Side-chain changes in a minibinder against a pterin-binding domain

The target was a pterin-binding domain-containing protein from Flavobacteriales.

Target sequence: MLDPGFGFSKTVDQNYELMNNLEHFSKLNQPFLVGFSRKSMIYKVLNSSAKEALNGTTVLNTIGLLKGASVLRVHDVKEAREVITLVEKIKT

Starting binder sequence: RRRRRFRVVVVAVDEDDEAVDEAIRRVIRRFERAIREGLLEDRDRELRAEAPTADGRRVRFTLVLVYSED

Predicted starting complex, target first:
């Protein structure tokens, strides 16, 4: 299992650079995990707080799944399942 | 052509610290082969797991497995 390490010792800009390159991980034919939920890469960009980061979390989870993520680490299961359902429809 | 399998694991946990993250990764590594090979039952889409952390806590979390049909 691959873990790109969002947030781990990275600046906001470095996290978004990693995000932009996620599809390279999918080319390795290995499952990989993304953890965006309530992180500073969301709320610092939006000038908000972790408590209010759900919409941004949903956006990044959607993008991560489209780029081939296999595991979402979340705090909000309902919204994550909704994202998965819709992305699955797109990828059929 | 290949069957497309879209397998996603949602890990829901209340705590968000490094010891919890490491415990989660350990559990997921134990299931990694089964997840990769699609050996977990599709209709059992929620798995409960519990693991000790290095700081002596026990963390309970939910794994939600999502398969896509070809």
């Amino acid at each position: 299992m691959l873990d790109p390490g969002f947030g781990f010792s990275k600046t906001v800009d470095q996290n978004y650079e990693l995000m932009n390159n996620l599809e390279h991980f999918s080319k390795l034919n290995q499952p990989f995990l993304v953890g965006f939920s309530r992180k500073s890469m969301i709320y610092k960009v939006l000038n908000s707080s972790a408590k209010e980061a759900l919409n941004g979390t949903t956006v990044l989870n959607t993008i991560g799944l489209l780029k081939g993520a296999s595991v979402l680490r979340v705090h909000d299961v309902k919204e994550a399942r909704e994202v998965i359902t819709l992305v699955e429809k797109i990828k059929t | 052509r290949r069957r497309r399998r879209f397998r996603v694991v949602v890990v829901a946990v209340d705590e968000d610290d490094e010891a919890v993250d490491e415990a989660i990764r350990r559990v997921i590594r134990r299931f990694e082969r089964a997840i990769r090979e699609g050996l977990l039952e599709d209709r059992d889409r929620e798995l409960r797991a519990e693991a000790p952390t290095a700081d002596g806590r026990r963390v309970r979390f939910t794994l939600v497995l999502v398969y896509s049909e070809d």

Every structure and binding effect described here was predicted by computation, and none was measured.

The first candidate carried I24V, in the binder's helix, where Ile24 only grazed the target's Arg73. When I24V was introduced, the predicted complex was about as tight as before. Valine grazed the same arginine, and although the binder settled into a different position, the methyl group it lost apparently mattered little. The starting design stayed in place.

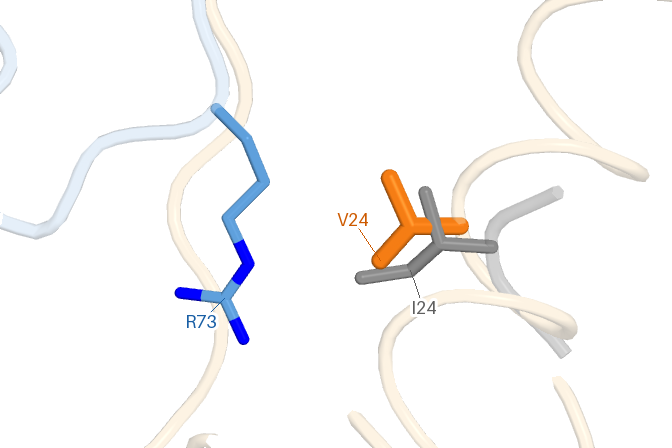
I24V beside the target's Arg73, with the old side chain in gray, the new one in orange and target residues in blue. These views use one predicted model apiece and draw its polar contacts as dashes; only those that persist from model to model count as bonds in the text.

Next came R4H+V20T+V66Y. Arg4, in a loop, and helical Val20 brushed the target's Lys91 and Arg73 respectively, while Val66, on the binder's third strand, rested against the target's Ile84. Compared with the best design so far, this combination produced equivalent predicted binding and was set aside. His4 had no lasting partner, Thr20 stayed marginal, and Tyr66 met Ile84 just as valine had, so the larger ring seemed to add little.

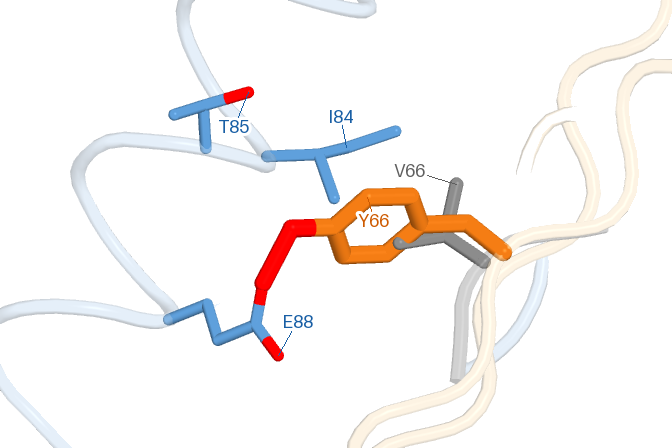
V66Y with the target's Ile84, Thr85 and Glu88.

Then came V8T+E32Y. Val8, on the binder's first strand, lay against the target's Leu65, Leu72 and Ile84, and helical Glu32 touched its Pro31. Placed in the best design so far, the pair shifted predicted binding favorably and was carried forward. Thr8 kept only Ile84, but Tyr32 covered the target's Pro31 and Val71 and hydrogen-bonded to the backbone of its Ser70. A ring plausibly suited that nonpolar patch better than a carboxylate, though neither substitution was tested alone.

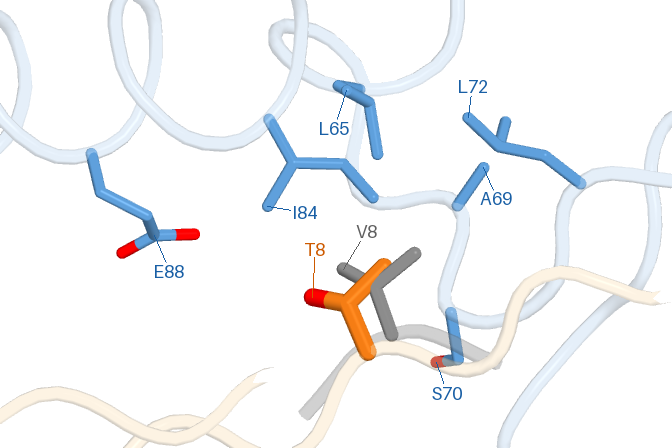
V8T among the target's Leu65, Ala69, Ser70, Leu72, Ile84 and Glu88.

The following candidate was R4V+E15I+R25D. Arg4 had no regular partner, loop residue Glu15 made a backbone hydrogen bond with the target's Arg73, and helical Arg25 touched the target's Met1 and formed a salt bridge with its Asp3. Put simply, the modelled binder stuck less tightly, and the candidate was dropped. Val4 stayed free, Ile15 lost the hydrogen bond, and Asp25 kept only Met1. Placing an acid near Asp3 was a likely cost, but the binder's Val13 also lost its bond to Arg73.

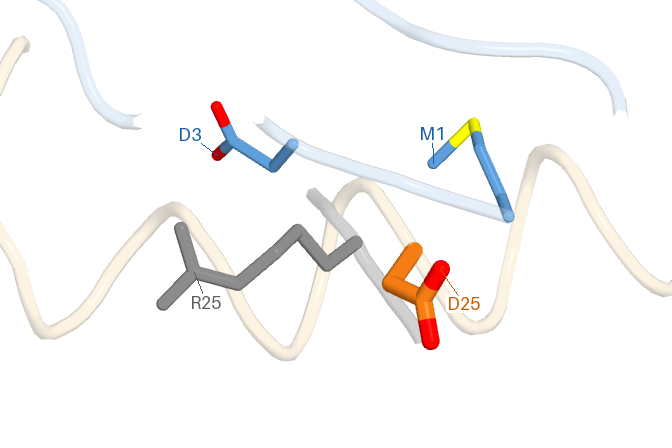
R25D near the target's Met1 and Asp3.

D16Y stood alone, replacing a loop aspartate that formed a salt bridge with the target's Arg73 and a hydrogen bond with its His75. Computationally, this binder bound less well than the best design so far, and it was not kept. Tyr16 lay across Arg73, Val74 and His75 and hydrogen-bonded to the target backbone, while the binder's Val13 and Glu15 lost their bonds to Arg73. The added surface apparently could not replace a charge pair and the bonds around it.

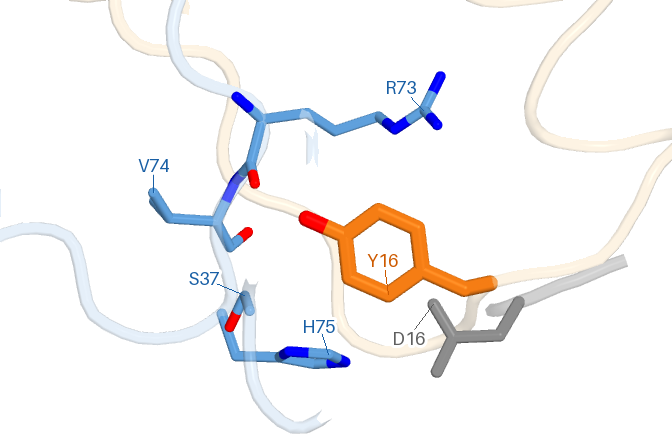
D16Y with the target's Ser37, Arg73, Val74 and His75.

V9L changed the first strand, where Val9 paired backbone to backbone with the target's Ser70 and Leu72 and leaned on its Val71. For predicted binding, V9L was beneficial, and it joined the best design so far. Leu9 kept the same partners, and elsewhere the binder's Thr62 reached the target's Val77. The longer side chain may have fitted Val71 more snugly, but the contacts alone did not explain the gain.

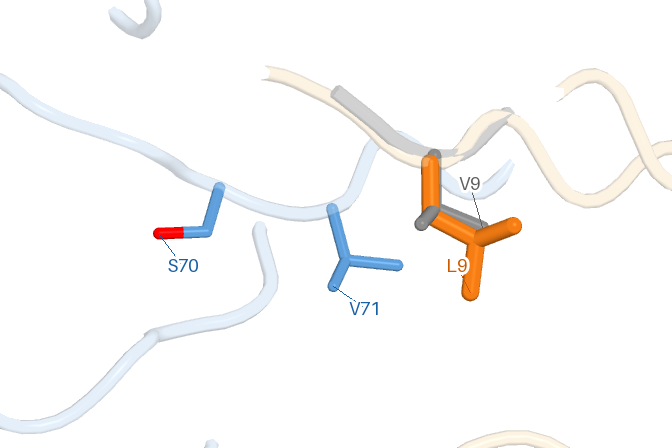
V9L beside the target's Ser70 and Val71.

R7S+V13I altered both ends of that strand. Arg7 skimmed the target's Ser70 and Glu88, and Val13 made backbone hydrogen bonds with its Arg73 and Val74. With these substitutions, the predicted complex was weaker, so they were discarded. Ser7 hydrogen-bonded to Glu88, but Ile13 kept only the Val74 bond, and Thr62 parted from the target's Val77. Either the extra bulk at position 13 or the loss of positive charge near Glu88 could have been responsible.

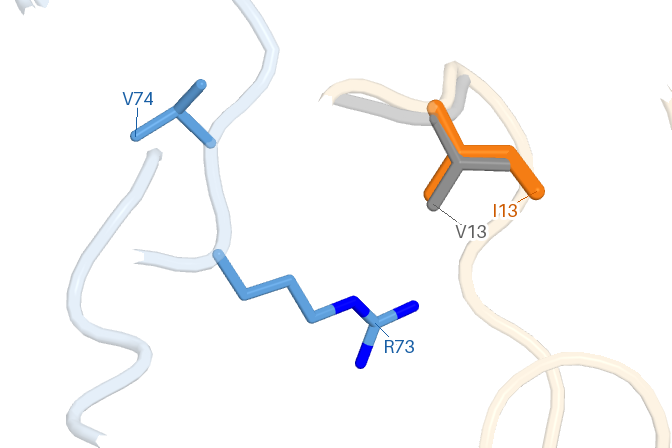
V13I beside the target's Arg73 and Val74.

In D16T+R25Y+Y32S, the old residues were Asp16, which held the target's Arg73 and His75, Arg25, which paired with its Asp3, and Tyr32, which covered its Pro31 and Val71. Against the best design so far, the trio produced far looser predicted binding and was rejected. Thr16 merely rested on Arg73, Tyr25 hydrogen-bonded to Asp3 and touched the target's Leu33, and Ser32 hardly reached its Met1. Giving up the salt bridges and the aromatic cover together probably explained the size of the drop.

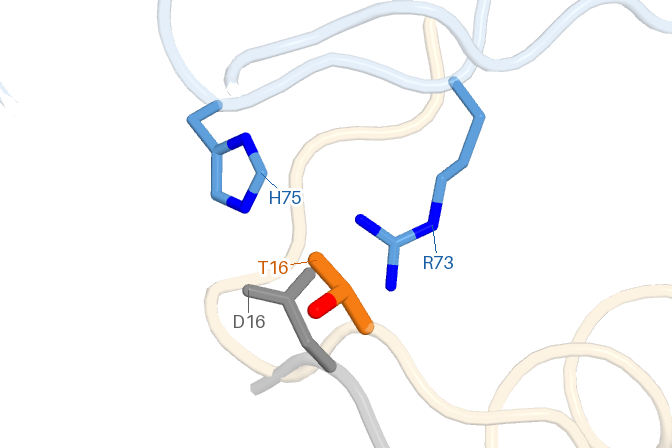
D16T with the target's Arg73 and His75.

A12I+V64E followed. Ala12, on the first strand, sat against the target's Val74, and Val64, on the third, against its Arg81. Placed in the best design so far, the pair shifted predicted binding sharply for the worse and was not retained. Ile12 touched the target's Val77 instead, and Glu64 gained a salt bridge with Arg81. However, the binder's Val10, Val13 and Asp16 lost contacts with the target's Ala80, Arg73 and His75 respectively, suggesting that the larger side chains disturbed the fit.

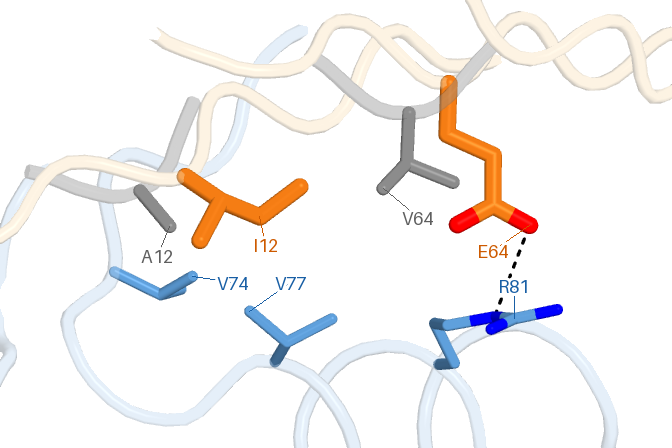
A12I and V64E with the target's Val74, Val77 and Arg81.

Another candidate carried V11I+Y32S. Val11 paired through its backbone with the target's Leu72 and Val74, while Tyr32 lay over its Pro31 and Val71. In short, the modelled binder stuck far less tightly, and the best design so far stood. Ile11 preserved the strand pairing and added contact with Val71, whereas Ser32 no longer engaged the target. The missing ring was the likelier cause, although crowding by isoleucine could not be excluded.

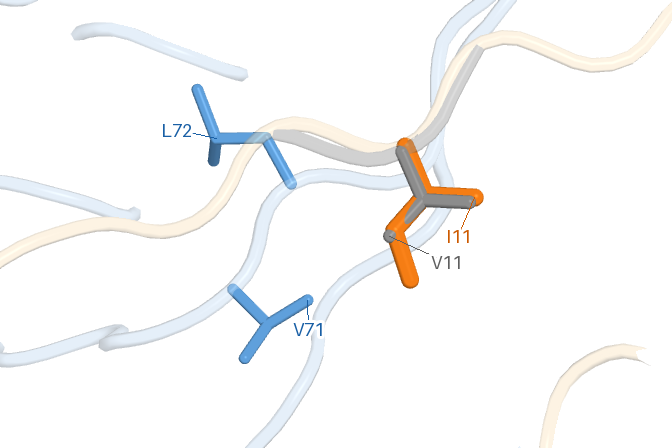
V11I beside the target's Val71 and Leu72.

Y32T+V64D again replaced the tyrosine over the target's Pro31 and Val71, along with the valine against its Arg81. Computationally, this binder compared very unfavorably with the best design so far and was dropped. Thr32 found no stable partner. Asp64 formed a salt bridge with Arg81, but the binder's Val13, Glu15 and Asp16 lost their polar links to the target's Arg73. As with Glu64, a new charge pair apparently could not offset losses elsewhere.

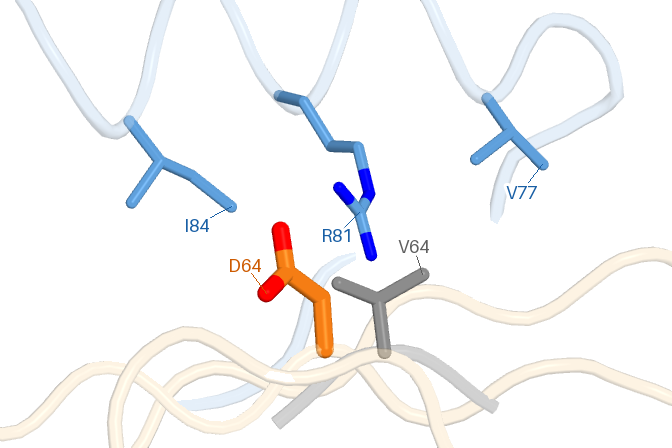
V64D with the target's Val77, Arg81 and Ile84.

Then came T8R+V10I+I28V. On the first strand, Thr8 touched the target's Ile84 and Val10 its Ala80, while helical Ile28 met its Met1 and Val71. For predicted binding, the set was beneficial, and it became the best design so far. Arg8 stretched along the target's Leu65, Ser70 and Ile84, hydrogen-bonded to the Ala69 backbone and formed a salt bridge with Glu88, despite the like charge of nearby Lys91. Ile10 added the target's Arg81 and Ile84, and Val28 added its Leu33. Fuller coverage of the target's helical surface probably helped, but the credit could not be divided.

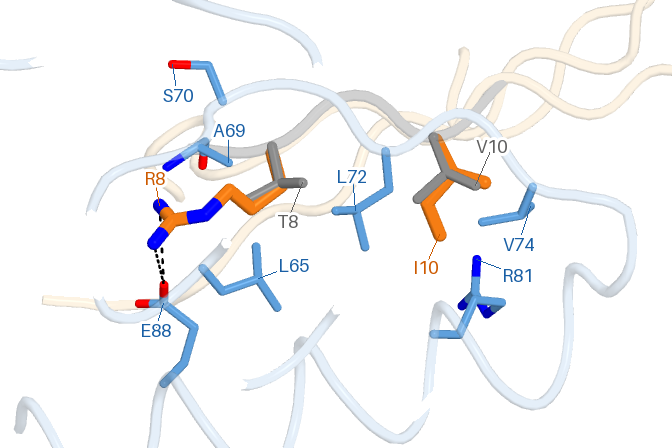
T8R and V10I among the target's Leu65, Ala69, Ser70, Leu72, Val74, Arg81 and Glu88.

I24D+V28R+S68R introduced charges. Ile24 now rested on the target's Arg73, Val28 met its Met1, Leu33 and Val71, and loop residue Ser68 skirted its Glu88. When these were introduced, the predicted complex was much weaker, and they were abandoned. Asp24 paired with Arg73 and Arg68 with Glu88, but Arg28 lost Val71, and the binder's Arg7 lost its own salt bridge to Glu88. Arginine likely suited the nonpolar patch poorly, and Arg68 may simply have competed with Arg7.

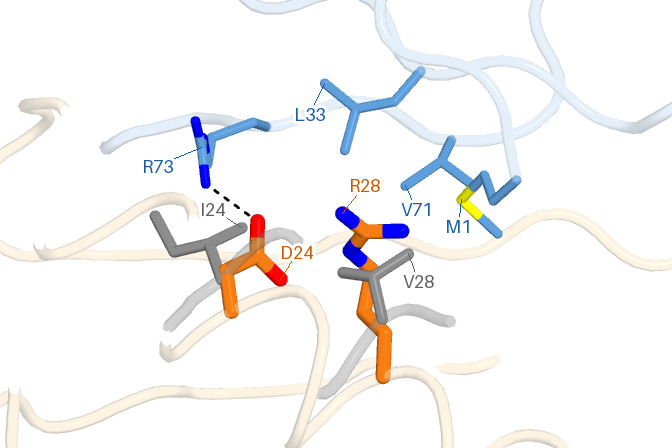
V28R and I24D with the target's Met1, Leu33, Val71 and Arg73.

E15G+D16K changed the acidic loop, where Glu15 made a backbone bond with the target's Arg73 and Asp16 held its Arg73 and His75. Compared with the best design so far, the pair produced far looser predicted binding and was rejected. Gly15 kept the backbone bond, but Lys16 only hovered near the target's Ser37, Arg38, Lys39, Arg73 and His75. A positive charge was probably unwelcome in so basic a neighborhood, and glycine may have loosened the loop.

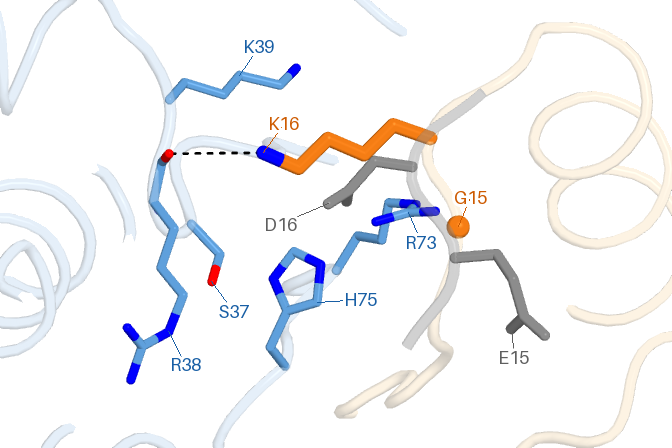
D16K and E15G near the target's Ser37, Arg38, Lys39, Arg73 and His75.

A12T replaced an alanine that by now only lightly touched the target's Val74 and Val77. Placed in the best design so far, it shifted predicted binding unfavorably and was not kept. Thr12 hydrogen-bonded to the Val74 backbone and pressed on Val77, yet the binder's Val28 and Val64 lost the target's Met1 and Arg81. Together with the isoleucine result, this suggested little room for a branched side chain here.

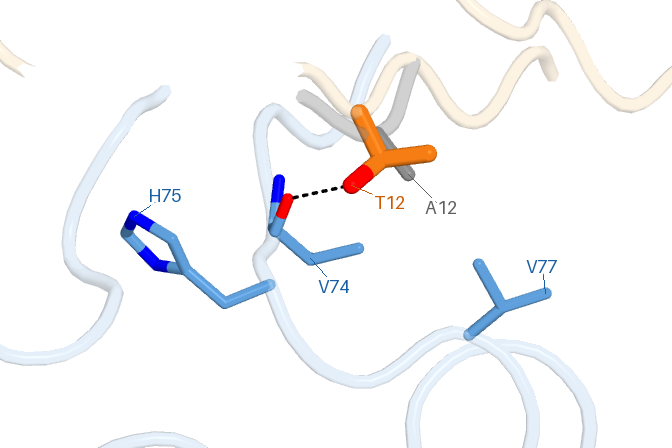
A12T with the target's Val74, His75 and Val77.

The next candidate was V66F+E69P. Val66 lay against the target's Ile84, and Glu69, near the binder's tail, had no persistent partner. Put simply, the pair made the modelled binder stick more tightly, and it was adopted. Phe66 spanned the target's Arg81 and Ile84, while Pro69 stayed off the interface. The ring's broader contact was a plausible reason, but tyrosine here had reached only Ile84 and brought no gain in an earlier background, so the surroundings or the proline may also have mattered.

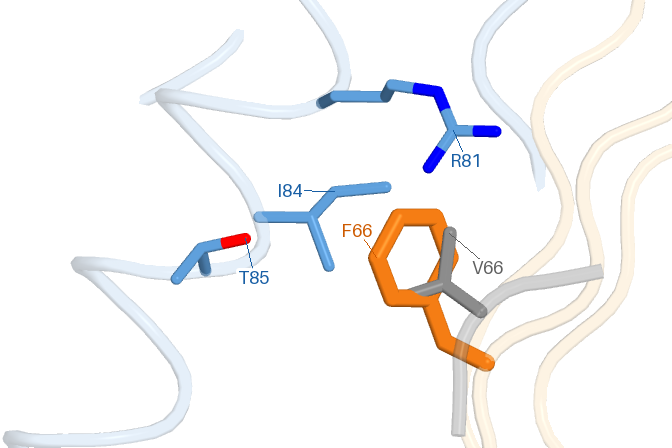
V66F with the target's Arg81, Ile84 and Thr85.

That candidate was the best design overall, with a confidently modelled interface and far better predicted binding than the start. It carried V8R+V9L+V10I+I28V+E32Y+V66F+E69P.

Final binder sequence: RRRRRFRRLIVAVDEDDEAVDEAIRRVVRRFYRAIREGLLEDRDRELRAEAPTADGRRVRFTLVLFYSPD

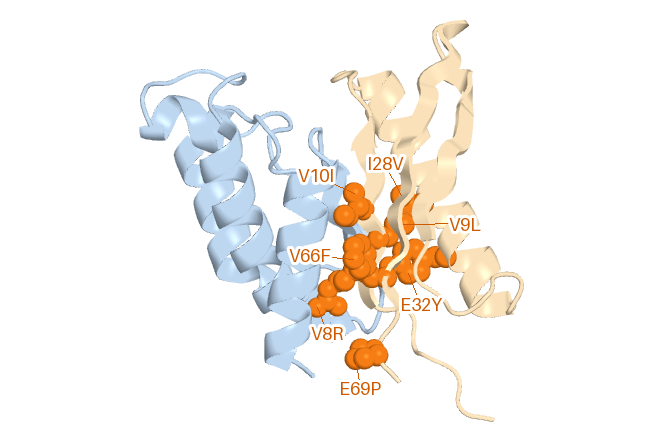
The whole final complex, with the target in pale blue, the binder in pale orange and side chains that differ from the start as orange spheres.

What, then, did this target want? The predictions favored a binder strand paired through positions 9, 11 and 13 with the target's Ser70, Leu72 and Val74, with leucine at 9, valines at 11 and 13, and a small alanine at 12. They favored arginines at binder positions 7 and 8 toward the target's Glu88, arginine at 25 toward its Asp3, and aspartate at 16 toward its Arg73 and His75. Nonpolar contact came from the binder's Ile10, Val64 and Phe66 along the target helix bearing Arg81 and Ile84, and from Val28 and Tyr32 around the target's Met1, Pro31 and Val71.

The predictions disfavored enlarging Ala12 or replacing Asp16. They also went against candidates that shrank Tyr32, replaced Arg25, or put charges at 24, 28 or 64, although those substitutions always came in combinations. Above all, a new salt bridge or hydrogen bond was no guarantee of better predicted binding when existing contacts were lost along the way.